# Binding a β-sheet surface on 8-oxo-dGTP diphosphatase

An exposed stretch of β-sheet poses a mixed chemical problem. Its nonpolar side chains favor burial, while its free backbone groups give up water at a cost unless they find new partners. Here a 74-residue helical minibinder meets such a surface, with neighboring loops and helices, on 8-oxo-dGTP diphosphatase from Erythrobacteraceae.

Target sequence: MAPIIVVAGALIGPDGRIAMHRRPEDKHHGGLWEFPGGKVDPGEQPDHALARELHEELAILVAPDDCVPSGFVSSRQGGPGGGGILLLLYACRRWSGTPDPQEGGALRWTAADMLDTLDLAPLDRELLRFRGFLGG

Starting binder: MLTKSERRFLKQRIEQVRELDEESAEELEELLDEVVEAQEEGEEEDEELGGMSFEQLMGVIHDVVLAIYLRMRQ

Predicted structure:
């Protein structure tokens, strides 16, 4: 199996809180909190993929140029058939609209120093090692 | 100019890359060293290198890691 490329956004509000999304329990990673995002389509640039996914999932408009590269994690054993996963994290501080889950689940604005209290998806928990992207 | 905290963060990310591909990490280390040297020298620096921001360097790291993974698909 080929590795999959996933993009995720840390939506950082004016008070520094981060929007975390929990998918409905009947979905992949249901019940766990994660940074919103999704898979990059073939031929798609990662920042454009994140903008598309944020619009689809949360009904917000984020310019690809406002998706700022901020970290990554990978798993060679993850993904379908063990082909591996690369998760690219972006910081997003500007968008139009109010984030609102379009496919169910929950959205929670969480202080950066409280992110580790959430029941996070495994790769998203690993991303917390790079919390510096949230403060500059 | 990269702060000391930013330089440390970037070095840690480069060590992450080394776990995937040693050659790519060596190239990123050389780039980071050149950027820091250009910023510290100031007077005859390569302006493109001396002007690279933390975000631009993270972007290069993203591009490198993506390229490593895309090569694995072939």
């Amino acid at each position: 199996m080929a590795p999959i490329i996933v993009v995720a956004g840390a939506l950082i509000g004016p008070d520094g809180r981060i929007a975390m999304h929990r998918r409905p329990e009947d979905k992949h990673h249901g019940g766990l909190w994660e940074f919103p995002g999704g898979k990059v389509d073939p031929g798609e640039q990662p920042d454009h993929a994140l903008a598309r996914e944020l619009h689809e999932e949360l009904a917000i408009l984020v310019a690809p140029d406002d998706c700022v590269p901020s970290g990554f994690v990978s798993s060679r054993q993850g993904g379908p058939g063990g082909g591996g996963i690369l998760l690219l994290l972006y910081a997003c501080r500007r968008w139009s609209g109010t984030p609102d889950p379009q496919e169910g689940g929950a959205l929670r604005w969480t202080a950066a120093d409280m992110l580790d209290t959430l029941d996070l998806a495994p790769l998203d928990r690993e991303l917390l090692r790079f919390r510096g992207f949230l403060g500059g | 100019m990269l702060t000391k905290s930013e330089r440390r963060f970037l070095k840690q990310r480069i060590e992450q890359v080394r776990e995937l591909d040693e050659e790519s990490a060596e190239e990123l280390e050389e780039l980071l060293d050149e950027v820091v040297e250009a910023q510290e020298e100031g007077e005859e620096e390569d302006e493109e290198l001396g002007g690279m921001s933390f975000e631009q360097l993270m972007g290069v790291i993203h591009d490198v890691v993506l390229a490593i993974y895309l090569r694995m698909r072939q």

Every structure and effect described here is computed by a predictive model, with no measurement of binding behind it.

The binder engages the target through helices 1 and 4. All mutations are in the binder, and each mutant is built on and compared with the baseline, the best design so far.

## 1. Leu66Gln

Leu66Gln comes out about level in the prediction, so the baseline stays. Leucine, on helix 4, touches target Ile5 and Pro46. Glutamine keeps only Pro46, but binder Leu70 now meets target Ile5, which may compensate.

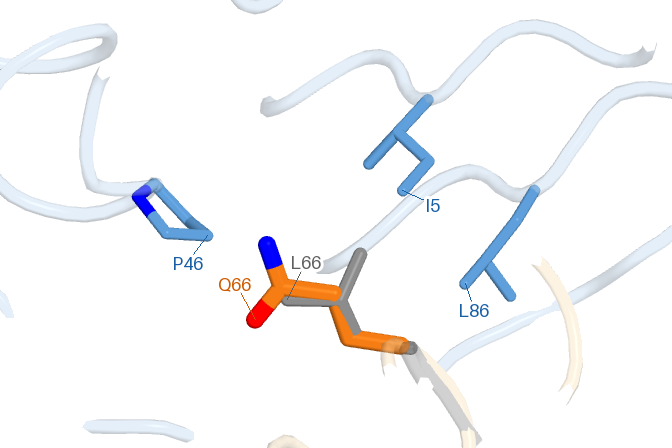
Leu66Gln near target Ile5, Pro46 and Leu86, with the old side chain gray, the new one orange and target residues blue. Only one of the repeated predictions is pictured each time, with dashes for its possible hydrogen bonds; the text goes by what most predictions agree on, which may be fewer bonds.

## 2. Leu20Val + His62Leu + Met72Ser

Leu20Val + His62Leu + Met72Ser is predicted to bind far worse. In the baseline, His62 on helix 4 sits against target Pro69, Leu88 and Tyr90 and hydrogen-bonds to the Gly71 backbone. Binder Leu20 makes a backbone hydrogen bond to target Arg76, while binder Met72 only grazes the surface. The mutant cannot be placed reliably, so its contacts offer no explanation.

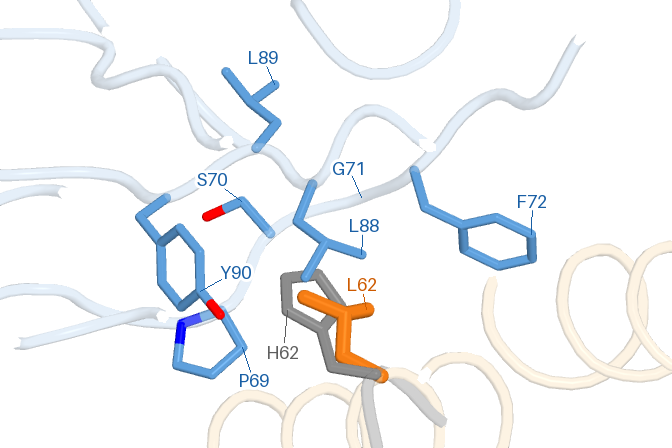
His62Leu beside target Pro69, Gly71, Leu88 and Tyr90.

## 3. Phe9Tyr + His62Asn

The prediction puts Phe9Tyr + His62Asn behind. On helix 1, Tyr9 keeps target Phe130 and adds Phe133 and a hydrogen bond to the Ser70 backbone. Binder Asn62, however, scarcely reaches the residues that histidine covered, a loss that may outweigh those gains.

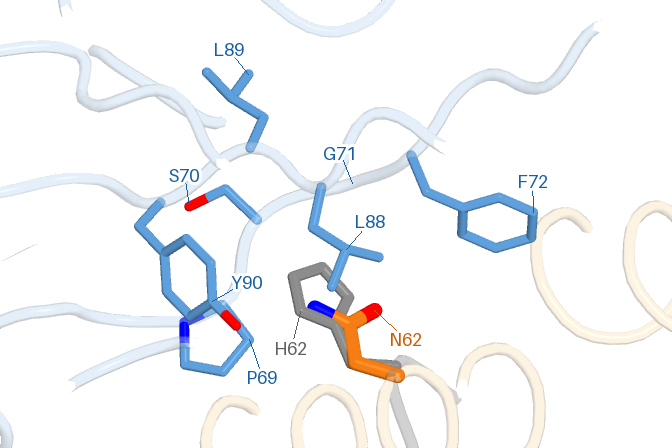
His62Asn beside target Pro69, Leu88 and Tyr90.

## 4. Arg13Glu + Met58Leu + Arg73Lys

Arg13Glu + Met58Leu + Arg73Lys comes out far behind in the prediction. Glu13 turns a like-charge encounter with target Arg129 into a salt bridge. But Leu58 loses target Pro69, Lys73 loses target Ala2, and binder Gln16 gives up its hydrogen bond to the target Phe72 backbone. A new charge pair does not guarantee a net gain.

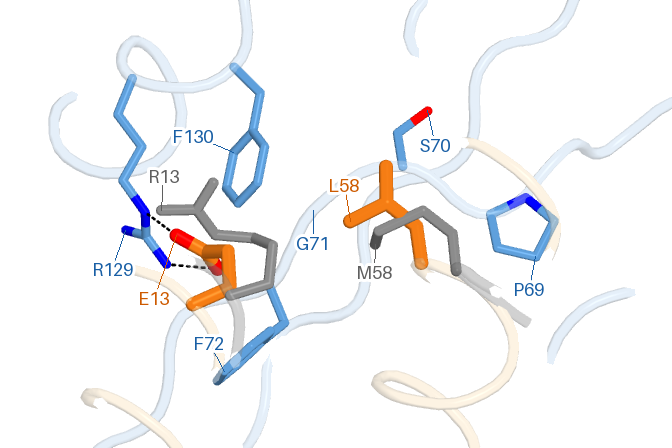
Arg13Glu and Met58Leu with target Pro69, Ser70, Arg129 and Phe130.

## 5. Gln16Ile

With Gln16Ile alone, predicted binding is far worse. Isoleucine, on helix 1, touches target Phe72, Arg129 and Phe130, but its side chain cannot replace glutamine's hydrogen bond to the Phe72 backbone. Binder Phe9 also slips off target Phe130. Hydrocarbon probably suits this polar part of the strand poorly.

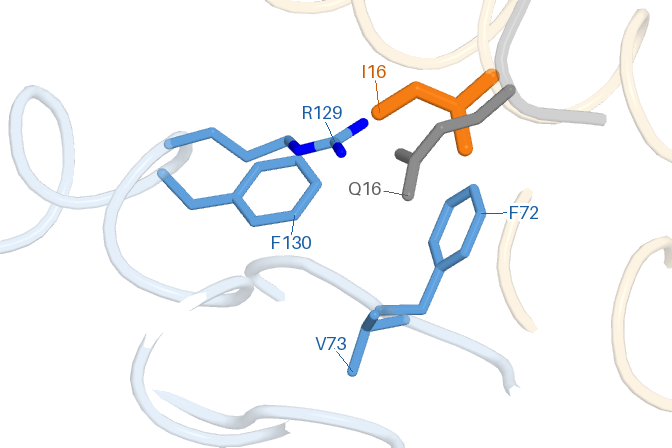
Gln16Ile near target Phe72, Arg129 and Phe130.

## 6. Phe9Ser + His62Leu

Phe9Ser + His62Leu falls far behind in the prediction. Small Ser9 loses target Phe130 and finds no lasting substitute. Leu62 lies against target Pro69, Gly71, Phe72 and Tyr90, but lacks histidine's Leu88 contact and hydrogen bond. Either mutation could be responsible.

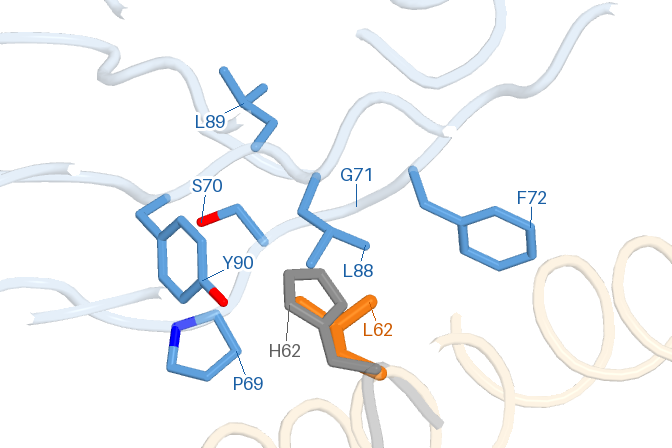
His62Leu with target Pro69, Gly71, Phe72 and Tyr90.

## 7. Leu66Tyr

Leu66Tyr is predicted to bind better and becomes the baseline. The ring retains target Ile5 and Pro46, and tyrosine adds a hydrogen bond to the backbone of target Glu44, in a loop. Keeping nonpolar contact while extending reach plausibly explains the gain, even though binder Tyr69 loses its hydrogen bond to target Ser74.

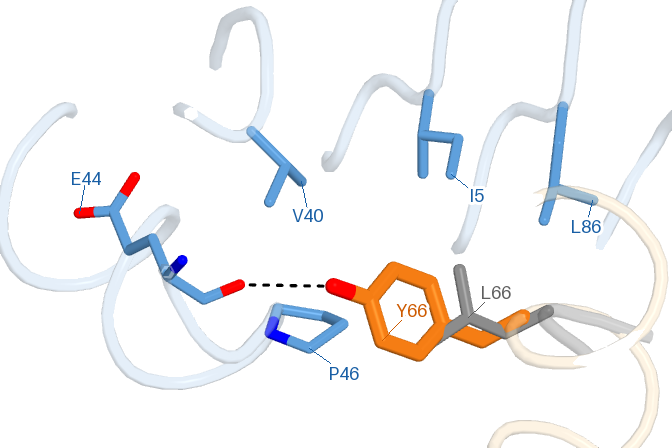
Leu66Tyr near target Ile5, Glu44 and Pro46.

## 8. Leu20Tyr + His62Met + Arg73Gln

Leu20Tyr + His62Met + Arg73Gln comes out ahead in the prediction, and all three carry forward. Tyr20 rests on target Ser74 and Arg76 and hydrogen-bonds to Ser74, while binder Glu19 takes over the backbone bond to target Arg76. Met62 trades histidine's hydrogen bond for added packing against target Gly71 and Phe72. Gln73 preserves arginine's contacts with target Pro3 and Ile5.

Binder Arg13 also replaces Gln16 as the partner of the target Phe72 backbone. This mutant alone cannot apportion the credit.

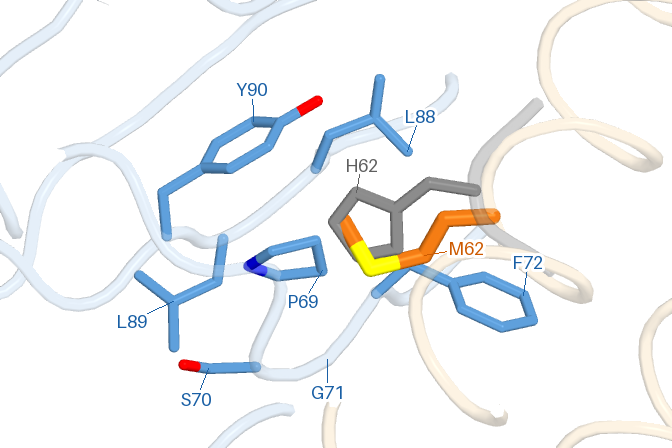
His62Met among target Pro69, Gly71, Phe72, Leu88 and Tyr90.

## 9. Phe9Val + Tyr69Phe

Predicted binding is better with Phe9Val + Tyr69Phe, which becomes the baseline. Val9, though smaller, still reaches target Phe130 and Phe133. Binder Phe69 keeps target Pro3, Ile5, Ile85 and Leu86, shedding the Ser74 contact and a hydrogen bond to the Ile85 backbone. No added contact at either position explains the gain, though a ring without a hydroxyl may be easier to bury here.

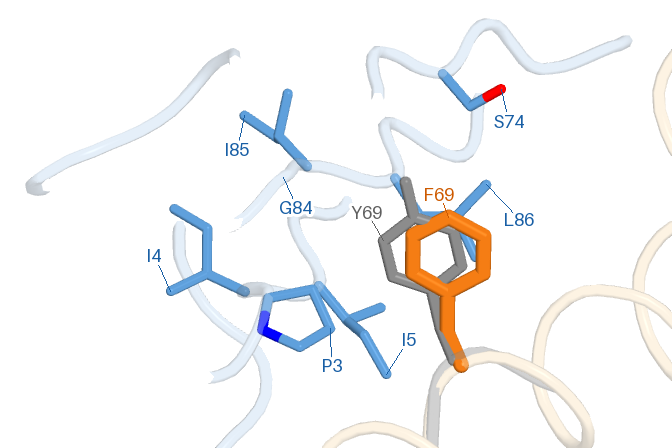
Tyr69Phe among target Pro3, Ile5, Ile85 and Leu86.

## 10. Tyr20Phe + Met62Tyr

Tyr20Phe + Met62Tyr is predicted to bind far worse. Phe20 loses the hydrogen bond to target Ser74 and the contact with Arg76. Tyr62 keeps methionine's neighbors and hydrogen-bonds to the target backbone at Ser70, Gly71 and Leu89. Meanwhile, binder Val9 leaves target Phe130 and the hydrogen bonds of helix 1 rearrange, suggesting a disturbed fit.

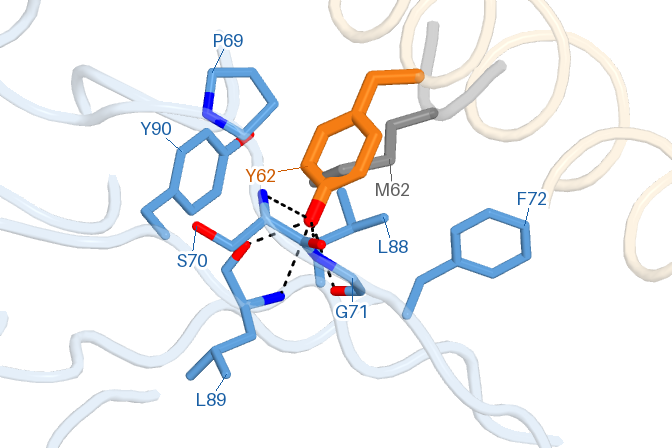
Met62Tyr beside target Ser70, Gly71 and Leu89.

## 11. Met62Tyr

By itself, Met62Tyr also comes out far behind in the prediction, so the damage does not require Tyr20Phe. The same new backbone bonds form, but binder Gln16 loses its hydrogen bond to target Ser74, and binder Met58 leaves target Gly71. The bulky, rigid ring may cost more to accommodate than its bonds repay.

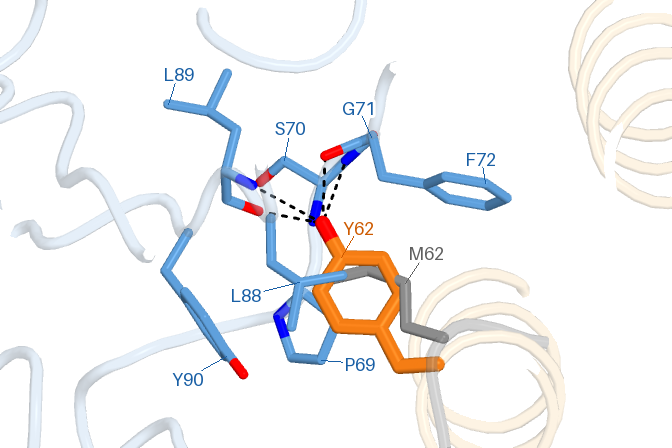
Met62Tyr with target Ser70, Gly71, Leu89 and Tyr90.

## 12. Arg13Lys + Glu55Ser + Gln73Arg

The prediction places Arg13Lys + Glu55Ser + Gln73Arg behind the baseline. Lys13 and Arg73 reproduce their predecessors' contacts, whereas short Ser55 largely withdraws from target Val68. The bond from binder Gln16 to target Ser74 also disappears. Either loss may contribute.

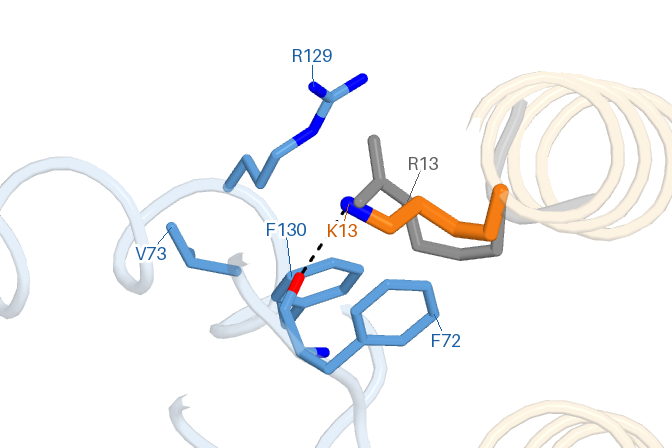
Arg13Lys near target Phe72, Arg129 and Phe130.

## 13. Met58Val + Met62Ser + Met72Trp

Met58Val + Met62Ser + Met72Trp is predicted to bind far worse. Val58 leaves target Ser70 and Gly71 for Phe130, Ser62 only brushes target Gly71 and Phe72, and Trp72 simply keeps target Pro3. Lost packing on the sheet is the likely cost, despite a new salt bridge between binder Glu19 and target Arg76.

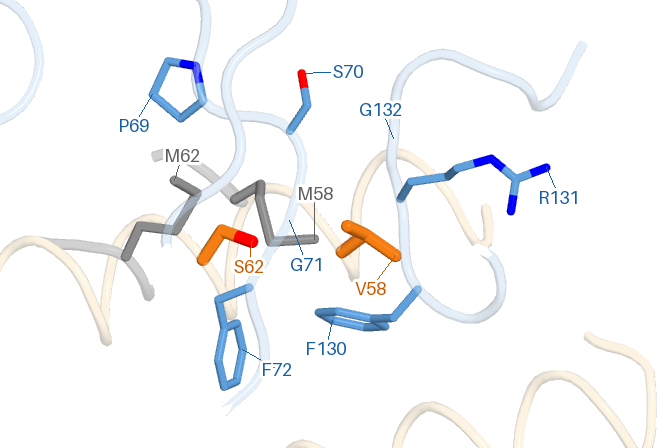
Met62Ser and Met58Val with target Ser70, Gly71, Phe72 and Phe130.

## 14. Arg13Lys + Met72Arg

Arg13Lys + Met72Arg ends up behind in the prediction. Lys13 keeps target Phe72 and Phe130 while avoiding the like charge of Arg129, and binder Arg72 still touches target Pro3. Apart from binder Gln16 losing its bond to target Ser74, the contacts explain little.

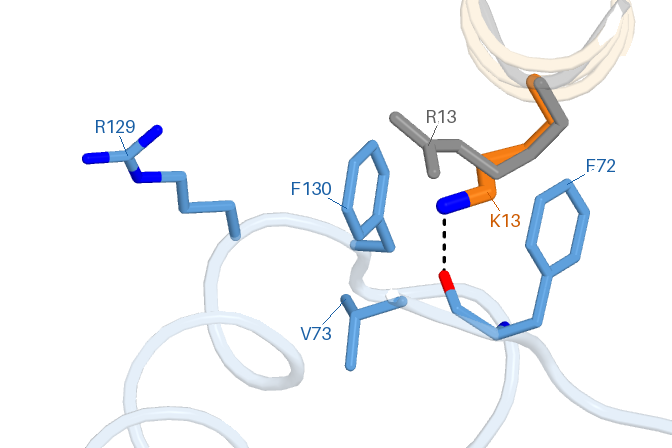
Arg13Lys beside target Phe72, Val73, Arg129 and Phe130.

## 15. Met58Leu

Met58Leu is predicted to bind worse. Leucine keeps target Ser70 but loses Gly71. On helix 1, Val9 leaves target Phe130, and binder Arg13 and Gln16 lose their hydrogen bonds to the target. A branched side chain may lie less comfortably along this strand, shifting the binder.

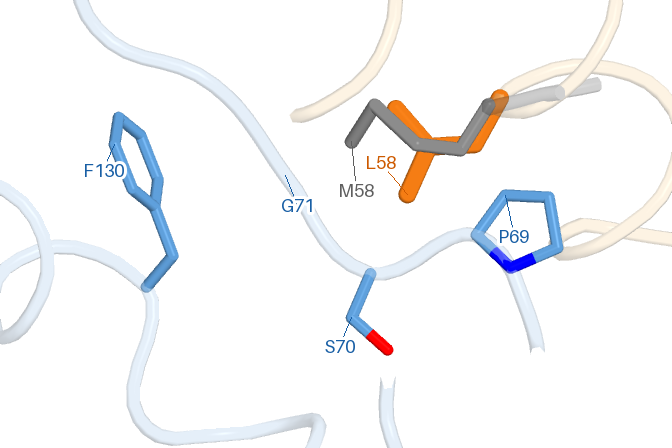
Met58Leu near target Ser70, Gly71 and Phe130.

## 16. Phe54Trp + Met62Gln + Tyr66Phe

Predicted binding is essentially unchanged by Phe54Trp + Met62Gln + Tyr66Phe, and the baseline stands. Trp54 keeps target Phe133. Gln62 packs less widely than methionine but hydrogen-bonds to target Tyr90 and the Gly71 and Leu89 backbones. Phe66 loses the bond to target Glu44 and exchanges Leu88 for Val40. These changes may each be neutral, or they may cancel.

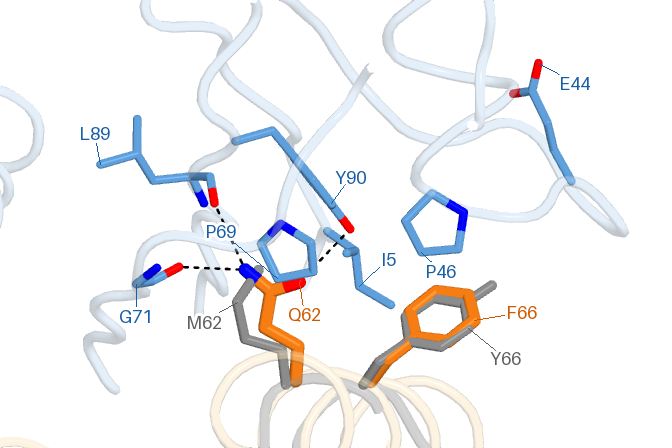
Met62Gln and Tyr66Phe with target Glu44, Pro46, Gly71, Leu89 and Tyr90.

## 17. Met62His

Met62His, a return to the starting residue, comes out behind in the prediction. Histidine regains its hydrogen bond to the target Gly71 backbone but loses contact with Phe72. This isolates an advantage for methionine, probably from flexible packing across the strands.

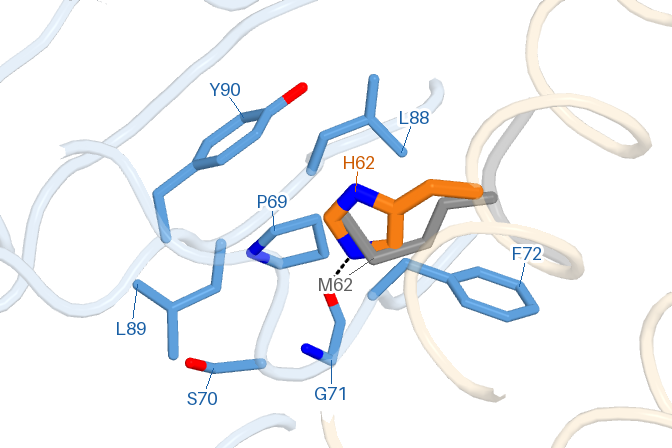
Met62His among target Pro69, Gly71, Phe72, Leu88 and Tyr90.

## What this target asks of a binder

The best design is mutant 9, predicted to bind far better than the start, with a confidently modelled interface. It carries Phe9Val + Leu20Tyr + His62Met + Leu66Tyr + Tyr69Phe + Arg73Gln.

Final binder: MLTKSERRVLKQRIEQVREYDEESAEELEELLDEVVEAQEEGEEEDEELGGMSFEQLMGVIMDVVYAIFLRMQQ

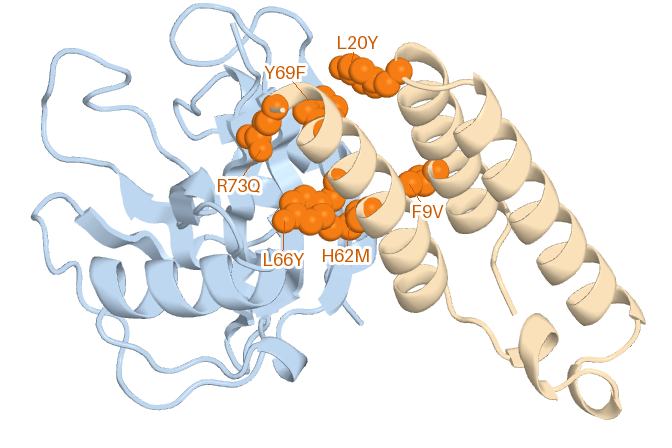
The final complex, with the target pale blue, the binder pale orange and side chains that differ from the start as orange spheres.

On binder helix 4, the predictions favor long, flexible, unbranched side chains over the target strand around Gly71: methionine at 58 and 62, with glutamine tolerated at 62 in one combination. They favor aromatic rings near target Ile5, namely Tyr66 and, on less direct evidence, Phe69. Binder Ile61 and Val65, never varied, cover target Phe72.

On helix 1, the favored design keeps Arg13, Gln16 and Tyr20 as hydrogen-bond partners for the target Phe72 backbone and Ser74, with a nonpolar residue at 9 against target Phe130 and Phe133.

The predictions argue against isoleucine at 16, leucine at 58 and tyrosine at 62. Short or branched residues at 62 also fare poorly, though only tested alongside other mutations. Above all, they discourage gaining a hydrogen bond or salt bridge at the expense of the surrounding fit.